Q: What is the target?

A: It is a Bet v I/Major latex protein domain-containing protein from Eucalyptus grandis, possibly just one domain of it.

Q: The target sequence is: MGDYIELSEKLNCPADGVFEFYSRQCYLFPTIMPTVFKEVKRIKPEGSERNWTFVNAASCGSWMDTVGPIDTENKSIKWTLLAGDVPLKSYKSLSVVHHFSISEGGCVAKVVLTFEKKHDHGPVPIDYMKVLCDMLRAVEEYVQNDTH

The starting design, a 70-residue minibinder, is: MSEEEKELERELIEAFIRVRRAKDPRLFEKFEQALALYRGLMESLASGKSSEEEIQAQYKEIYSFIRSLQ

Modelled complex:
């Protein structure tokens, strides 16, 4: 049985900047969220697979995902979780779709976290959704302060 | 998974969204309490060792916190 958590947040920054960050600059997450992320990097330079290392065990420890599809026209990006310490104890699958749409004065960022529980009575992944939403706020601040 | 469990999951997700939009630290604290109790309930259900009375008390306590977020 597949389920999802969906949330949209208004960001006071340009959608193009947020999409650029999510499509090309995720390696900066340890810089803009140093209490959450230790490292984010591609496993192979040309590959779609990434390794995310979290600062402490209260988060997720680590996970590996693959990026794609990336839809430049509609500013959407999918992440598919492949491996990880905590997520794979509870879930057969986890994936995230980010959508960034232009809105007056900024951007509406929609995050859809889709999951399938591994076991009966497994928890819904609200902790991951919290991290995903906090990432949006950190990227908002970064884009606001970046003159590029 | 029971209908009661599914309904709680929906209520919890909706509460998370309300708390996120409200941006109120007091609501965030209450939601974290509900979330901790929810994890305890899931452990109780998975173990099968808790009585029906204990399970119902856990549900009631979680809903008390969720209602306080409205």
């Amino acid at each position: 049985m597949g389920d999802y958590i969906e949330l949209s947040e208004k960001l006071n920054c340009p959608a193009d900047g947020v999409f650029e960050f999510y499509s090309r600059q995720c390696y900066l997450f340890p810089t803009i969220m140093p209490t959450v992320f230790k490292e984010v990097k591609r496993i192979k330079p040309e590959g779609s697979e990434r390794n995310w290392t979290f600062v402490n065990a209260a988060s997720c420890g680590s996970w590996m995902d693959t990026v794609g599809p990336i839809d430049t026209e509609n500013k959407s990006i999918k992440w598919t979780l492949l491996a990880g310490d905590v997520p794979l104890k509870s879930y057969k699958s986890l994936s995230v779709v980010h959508h960034f749409s232009i809105s007056e004065g900024g951007c509406v960022a929609k995050v859809v976290l889709t999951f399938e529980k591994k076991h009966d009575h497994g928890p819904v992944p609200i902790d991951y959704m919290k991290v995903l939403c906090d990432m949006l706020r950190a990227v908002e601040e970064y884009v606001q302060n970046d003159t590029h | 998974m029971s209908e009661e469990e599914k309904e709680l999951e929906r209520e919890l997700i909706e509460a998370f969204i309300r708390v996120r939009r409200a941006k109120d630290p007091r609501l965030f604290e209450k939601f974290e309490q509900a979330l901790a109790l929810y994890r305890g309930l899931m452990e109780s259900l998975a173990s099968g060792k808790s009585s029906e009375e204990e399970i119902q008390a856990q549900y009631k306590e979680i809903y008390s916190f969720i209602r306080s977020l409205q």

Where do they meet?

A: The binder's first two helices cover a target strand carrying I5, L7 and E9, the neighboring K117, a loop from D120 to V124, and a helix bearing I126, D127, M129, K130, C133 and R137. All structures here are predicted, and every verdict on binding is computed from them rather than measured.

Q: What does E5Q do in the binder's first helix?

A: The mutant is predicted to bind better and becomes the parent sequence. Glutamine keeps the hydrogen bond to the target's H121 and adds one to the backbone of D120, which the binder's M1 now also contacts. Removing a negative charge may ease the approach to this acidic residue.

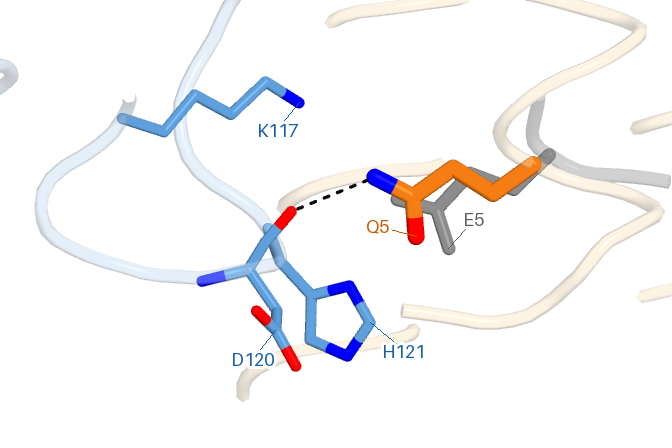
E5Q beside the target's K117, D120 and H121, with the old side chain gray, the new one orange and target residues blue. Dashes in these pictures mark polar contacts in a single prediction; only those that persist from model to model count as bonds in the text.

Q: And M1N, at the binder's tip?

A: Predicted affinity is essentially unchanged, so the parent stays. Methionine rests against the target's D120 and hydrogen-bonds to it through the backbone, while asparagine makes no lasting contact. That terminal attachment appears dispensable.

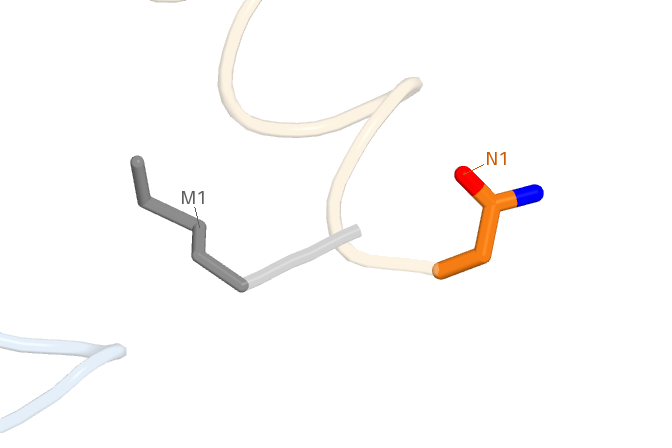
M1N, with the old binder overlaid on the new pose and no target residue near enough to draw.

Q: What about F16I, in the first helix?

A: It ranks far lower and is dropped. Phenylalanine lies against the target's I126, M129 and K130. Isoleucine keeps M129 and K130 and reaches L7 and C133, but leaves I126, and the binder's M1 and Q5 lose hold of D120. A smaller, branched side chain probably cannot fill the ring's space without shifting the binder.

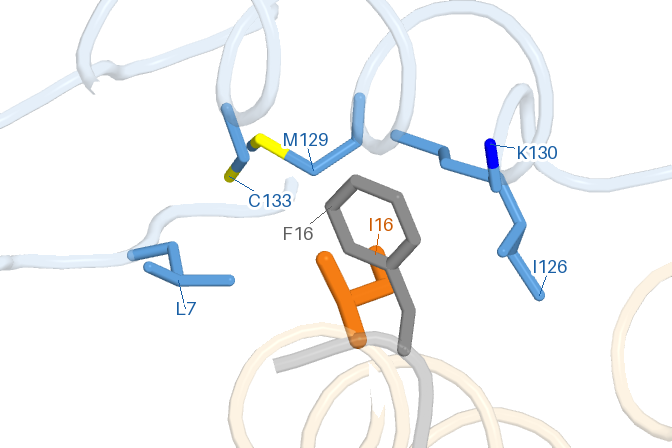
F16I among the target's L7, I126, M129, K130 and C133, with the old binder overlaid on the new pose.

Q: How does L12F fare, one turn earlier?

A: The modelled interaction gets weaker, so leucine stays. It touches the target's I126, whereas phenylalanine finds no stable partner. The bulkier ring may fit this spot poorly.

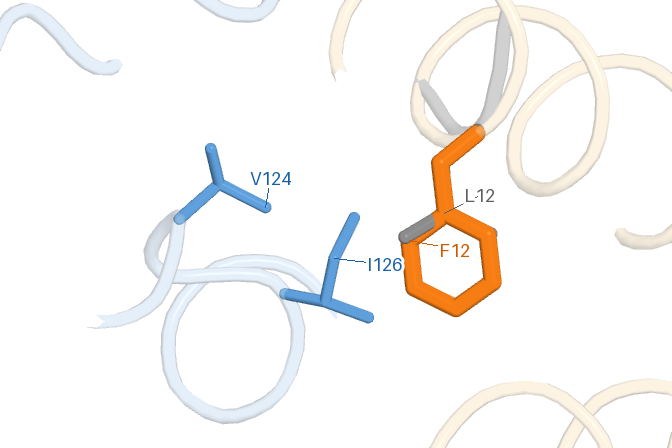
L12F near the target's V124 and I126.

Q: What happens with L45M, in the second helix?

A: It ranks about level and is not adopted. Both side chains lean on the target's H121, which seems to accept either hydrophobic shape.

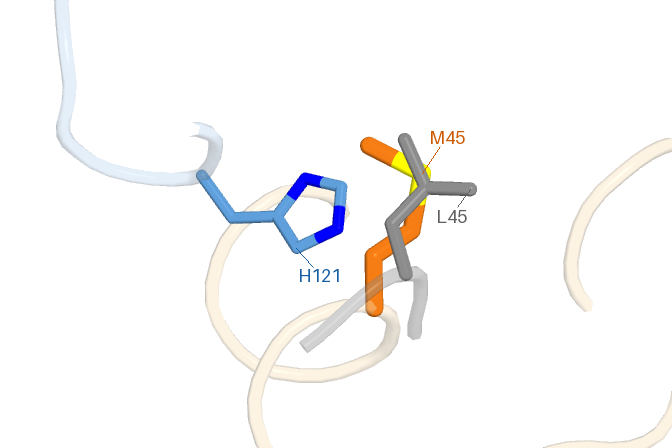
L45M beside the target's H121.

Q: And E9H, in the binder's first helix?

A: This mutant is predicted to bind much worse and is discarded. Glutamate forms a salt bridge with the target's K117 and touches V124. Histidine still meets V124 but offers K117 only a hydrogen bond, probably a poor substitute for a full negative charge. The binder also loses Q5's bond to D120 and M42's contact with H121.

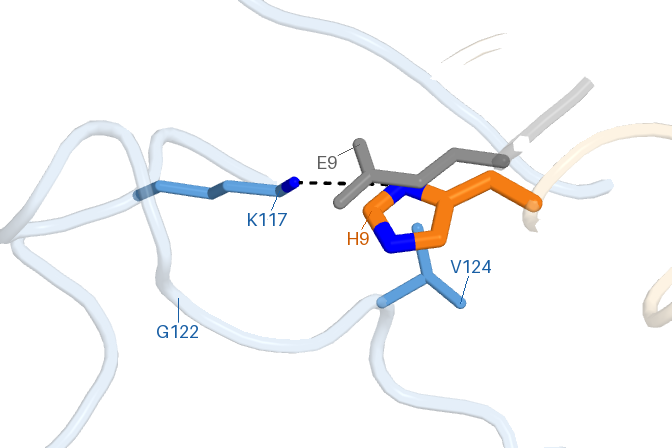
E9H with the target's K117, G122 and V124.

Q: What does Y38N do in the second helix?

A: Predicted affinity holds steady, and the parent is retained. Tyrosine covers the target's P123 and V124 and hydrogen-bonds to the V124 backbone. Asparagine gives all that up, and the binder's L12 contact with I126 and its E32 and R39 salt bridges to K130 and D127 also go. The contacts do not explain why this costs so little.

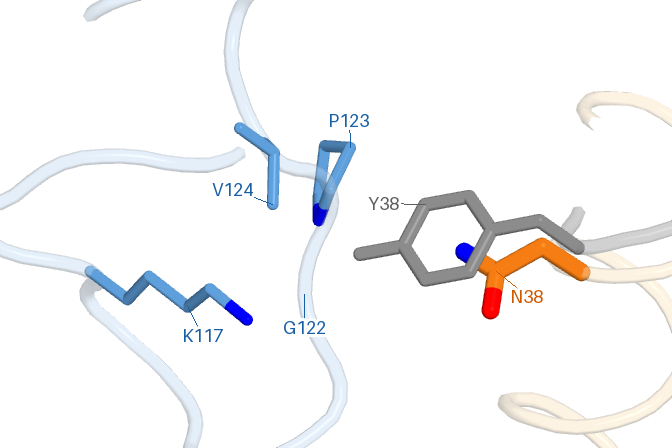
Y38N near the target's K117, G122, P123 and V124.

Q: What about R10Q/F16L/R21L/A46S together?

A: The combination is expected to reduce affinity and is set aside. Of the target's I126, M129 and K130, leucine at 16 keeps only M129, and the binder's L12 loses I126. Position 10 has no lasting contact either way, position 21 gives up a faint one with the target's S8, and serine at 46 only grazes H121, where alanine rested. Losing F16 is a plausible cause, given F16I, but it is not isolated here.

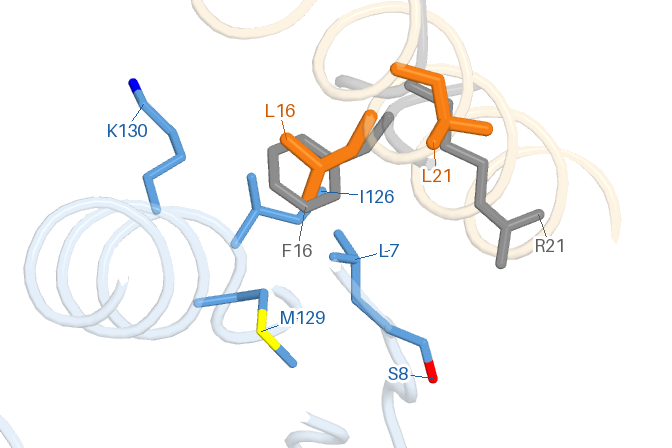
F16L and R21L with the target's L7, S8, I126, M129 and K130.

Q: How does F31M compare, in the second helix?

A: The ranking hardly moves, so F31 remains. Methionine lacks the ring's contact with the target's I126, and the binder's L12 loses that partner too. The binder's I13 picks it up, perhaps compensating.

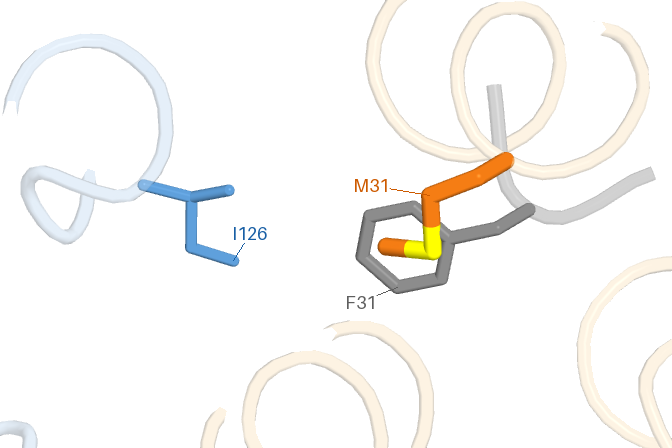
F31M near the target's I126.

Q: And Y38F?

A: It is predicted to bind about as well, leaving the parent in place. Phenylalanine still touches the target's V124 but loses P123 and the backbone hydrogen bond. As with Y38N, that bond looks optional.

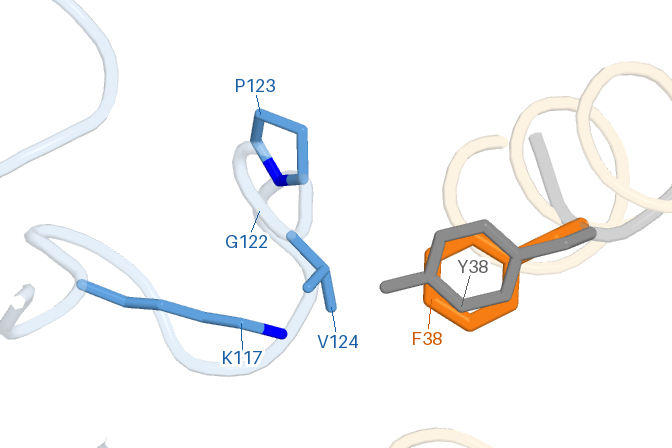
Y38F near the target's K117, G122, P123 and V124.

Q: What comes of R20V/L35F, one in each contacting helix?

A: The modelled interaction gets stronger, and this becomes the parent sequence. Arginine at 20 touches the target's L7 and C133 and forms salt bridges with its E9 and D134, but sits near the like-charged R137. Valine keeps just L7, while the binder's F16 gains C133 and K23 pairs with the target's E9. At 35, phenylalanine takes over leucine's contact with I126, though the L12 contact and E32 salt bridge disappear. Less repulsion or fuller coverage of I126 could help, and this mutant cannot separate them.

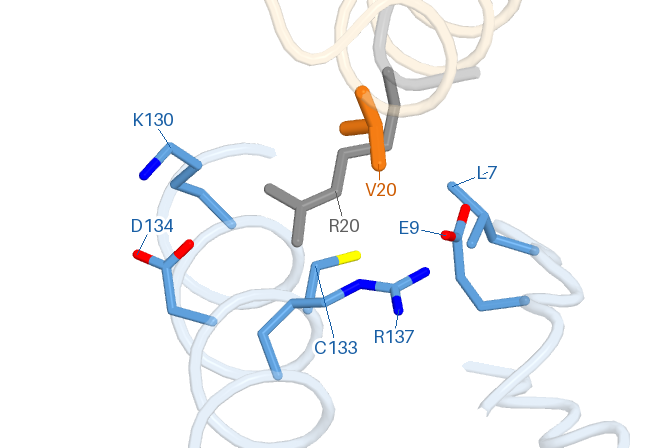
R20V with the target's L7, E9, K130, C133, D134 and R137.

Q: And R21Q/F28M/E32F/S68A?

A: Predicted affinity is higher, and all four mutations pass into the parent sequence. Glutamate at 32 sits near the target's acidic D127, whereas phenylalanine lies against I126 and K130. Methionine at 28 preserves the contact with K130, position 21 still only brushes the target's S8 and E9, and 68, in the third helix, stays off the interface. Trading repulsion for hydrophobic contact makes E32F the likeliest contributor, though it is not tested alone.

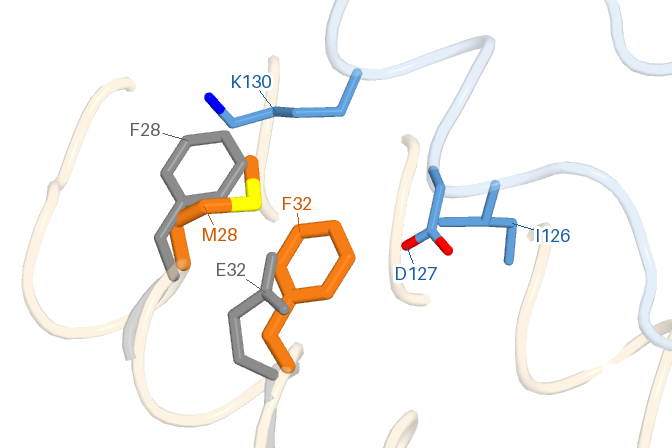
E32F and F28M with the target's I126, D127 and K130.

Q: What does K23A do, in the loop after the first helix?

A: The mutant ranks much the same and is not kept. Alanine removes both a salt bridge to the target's E9 and a like-charge encounter with R137, so the effects may cancel.

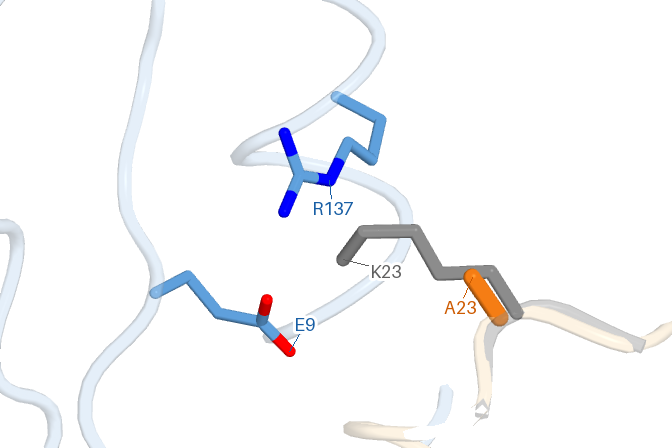
K23A near the target's E9 and R137.

Q: What if V20R restores the arginine?

A: No clear change in affinity is predicted, so valine stays. Both residues touch the target's L7 and C133. Arginine regains salt bridges to the target's E9 and D134 and a bond to the C133 backbone, but lies near the positive K130 and R137. The binder's F16 loses C133, and K23 loses its salt bridge. The even result hints that L35F drove the earlier gain, although the surrounding sequence has since changed.

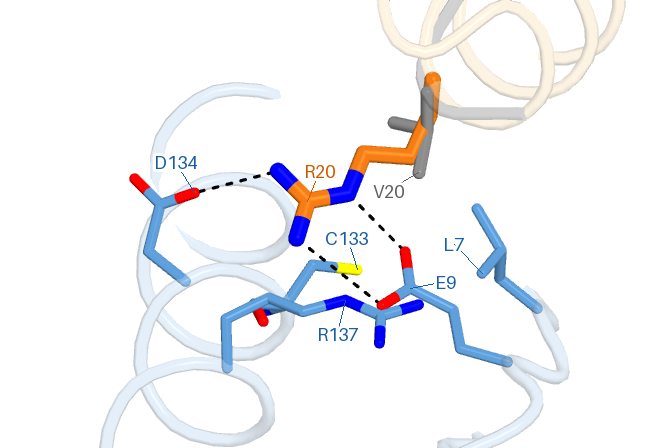
V20R with the target's L7, E9, C133, D134 and R137.

Q: How about E9S/A46I?

A: The pair is predicted to bind worse and is dropped. Serine loses the salt bridge to the target's K117 and only skims V124. Isoleucine at 46 reaches H119 and H121, where alanine makes little contact, and the binder's Q5 settles against H121. Together with E9H, this points to the missing negative charge, though A46I could contribute.

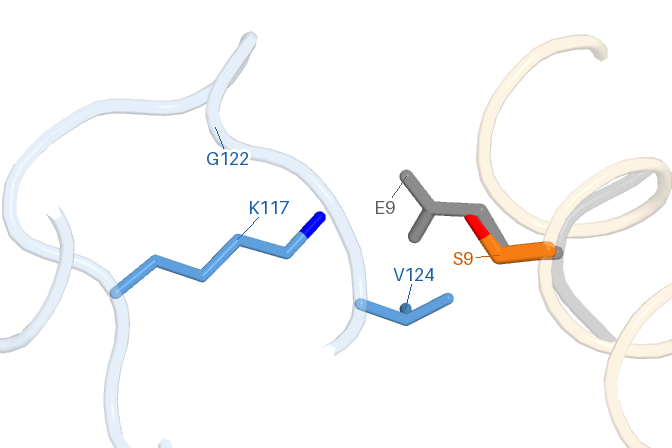
E9S near the target's K117, G122 and V124.

Q: And Q21R/L45H?

A: The modelled interaction is about as strong, and the parent stands. Either residue at 21 only grazes the target's S8 and E9, and histidine at 45 meets H121 as leucine does. Both positions appear tolerant.

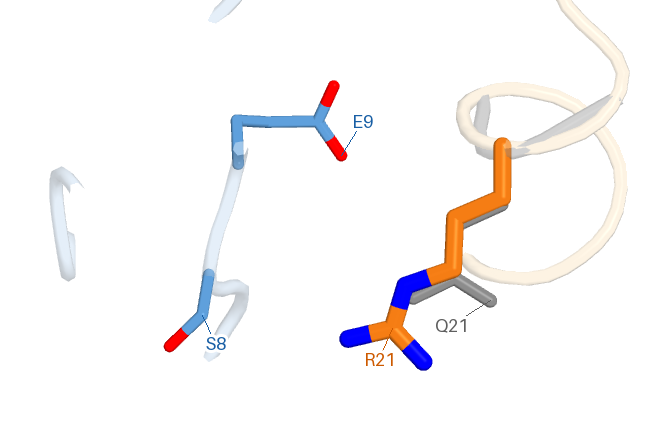
Q21R near the target's S8 and E9.

Q: What does F35Y/S50V do?

A: It ranks alongside the parent and is not carried forward. Tyrosine keeps the ring's contacts with the target's I126 and D127 and adds a hydrogen bond to the V124 backbone, while the binder's A46 meets H121. Loop position 50 stays clear of the target. The new bond may merely repay the cost of taking a hydroxyl out of water.

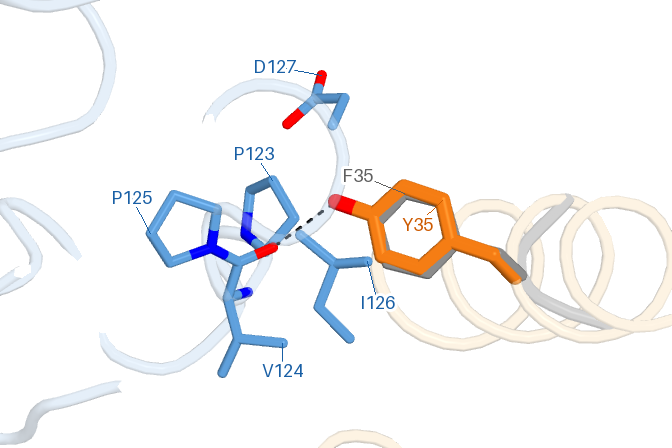
F35Y with the target's P123, V124, P125, I126 and D127.

Q: Which design is best overall?

A: The one carrying E5Q/R20V/R21Q/F28M/E32F/L35F/S68A, which ranks far higher than the start and has a confidently predicted interface.

Its sequence is: MSEEQKELERELIEAFIRVVQAKDPRLMEKFFQAFALYRGLMESLASGKSSEEEIQAQYKEIYSFIRALQ

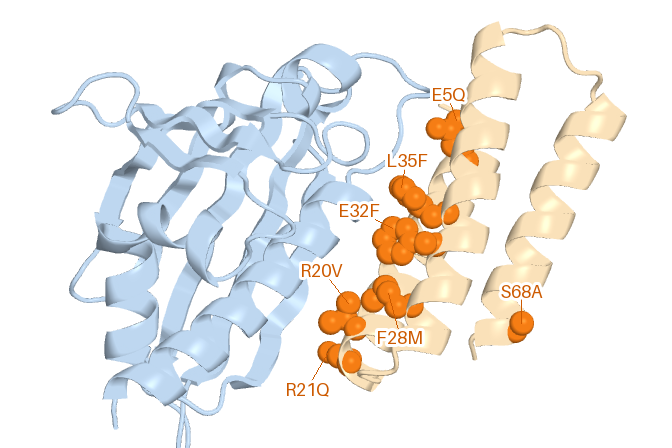
The final complex, with the target pale blue, the binder pale orange and side chains that differ from the start as orange spheres.

Q: So what does this target want from a binder?

A: The predictions favor phenylalanine at binder position 16, against the target's I126, M129, K130 and C133, and glutamate at 9, paired with K117. They favor neutral glutamine at 5 for hydrogen bonding to the D120 and H121 loop. Aromatic rings at 32 and 35 appear to suit the surface around I126, although both arrive with other mutations.

Binder positions 1, 20, 21, 23, 31, 38 and 45 tolerate the substitutions tried, and extra polar contacts from 20 or 35 bring no clear predicted gain. The changes to avoid are shrinking F16, removing the charge at 9 and putting a bulky ring at 12.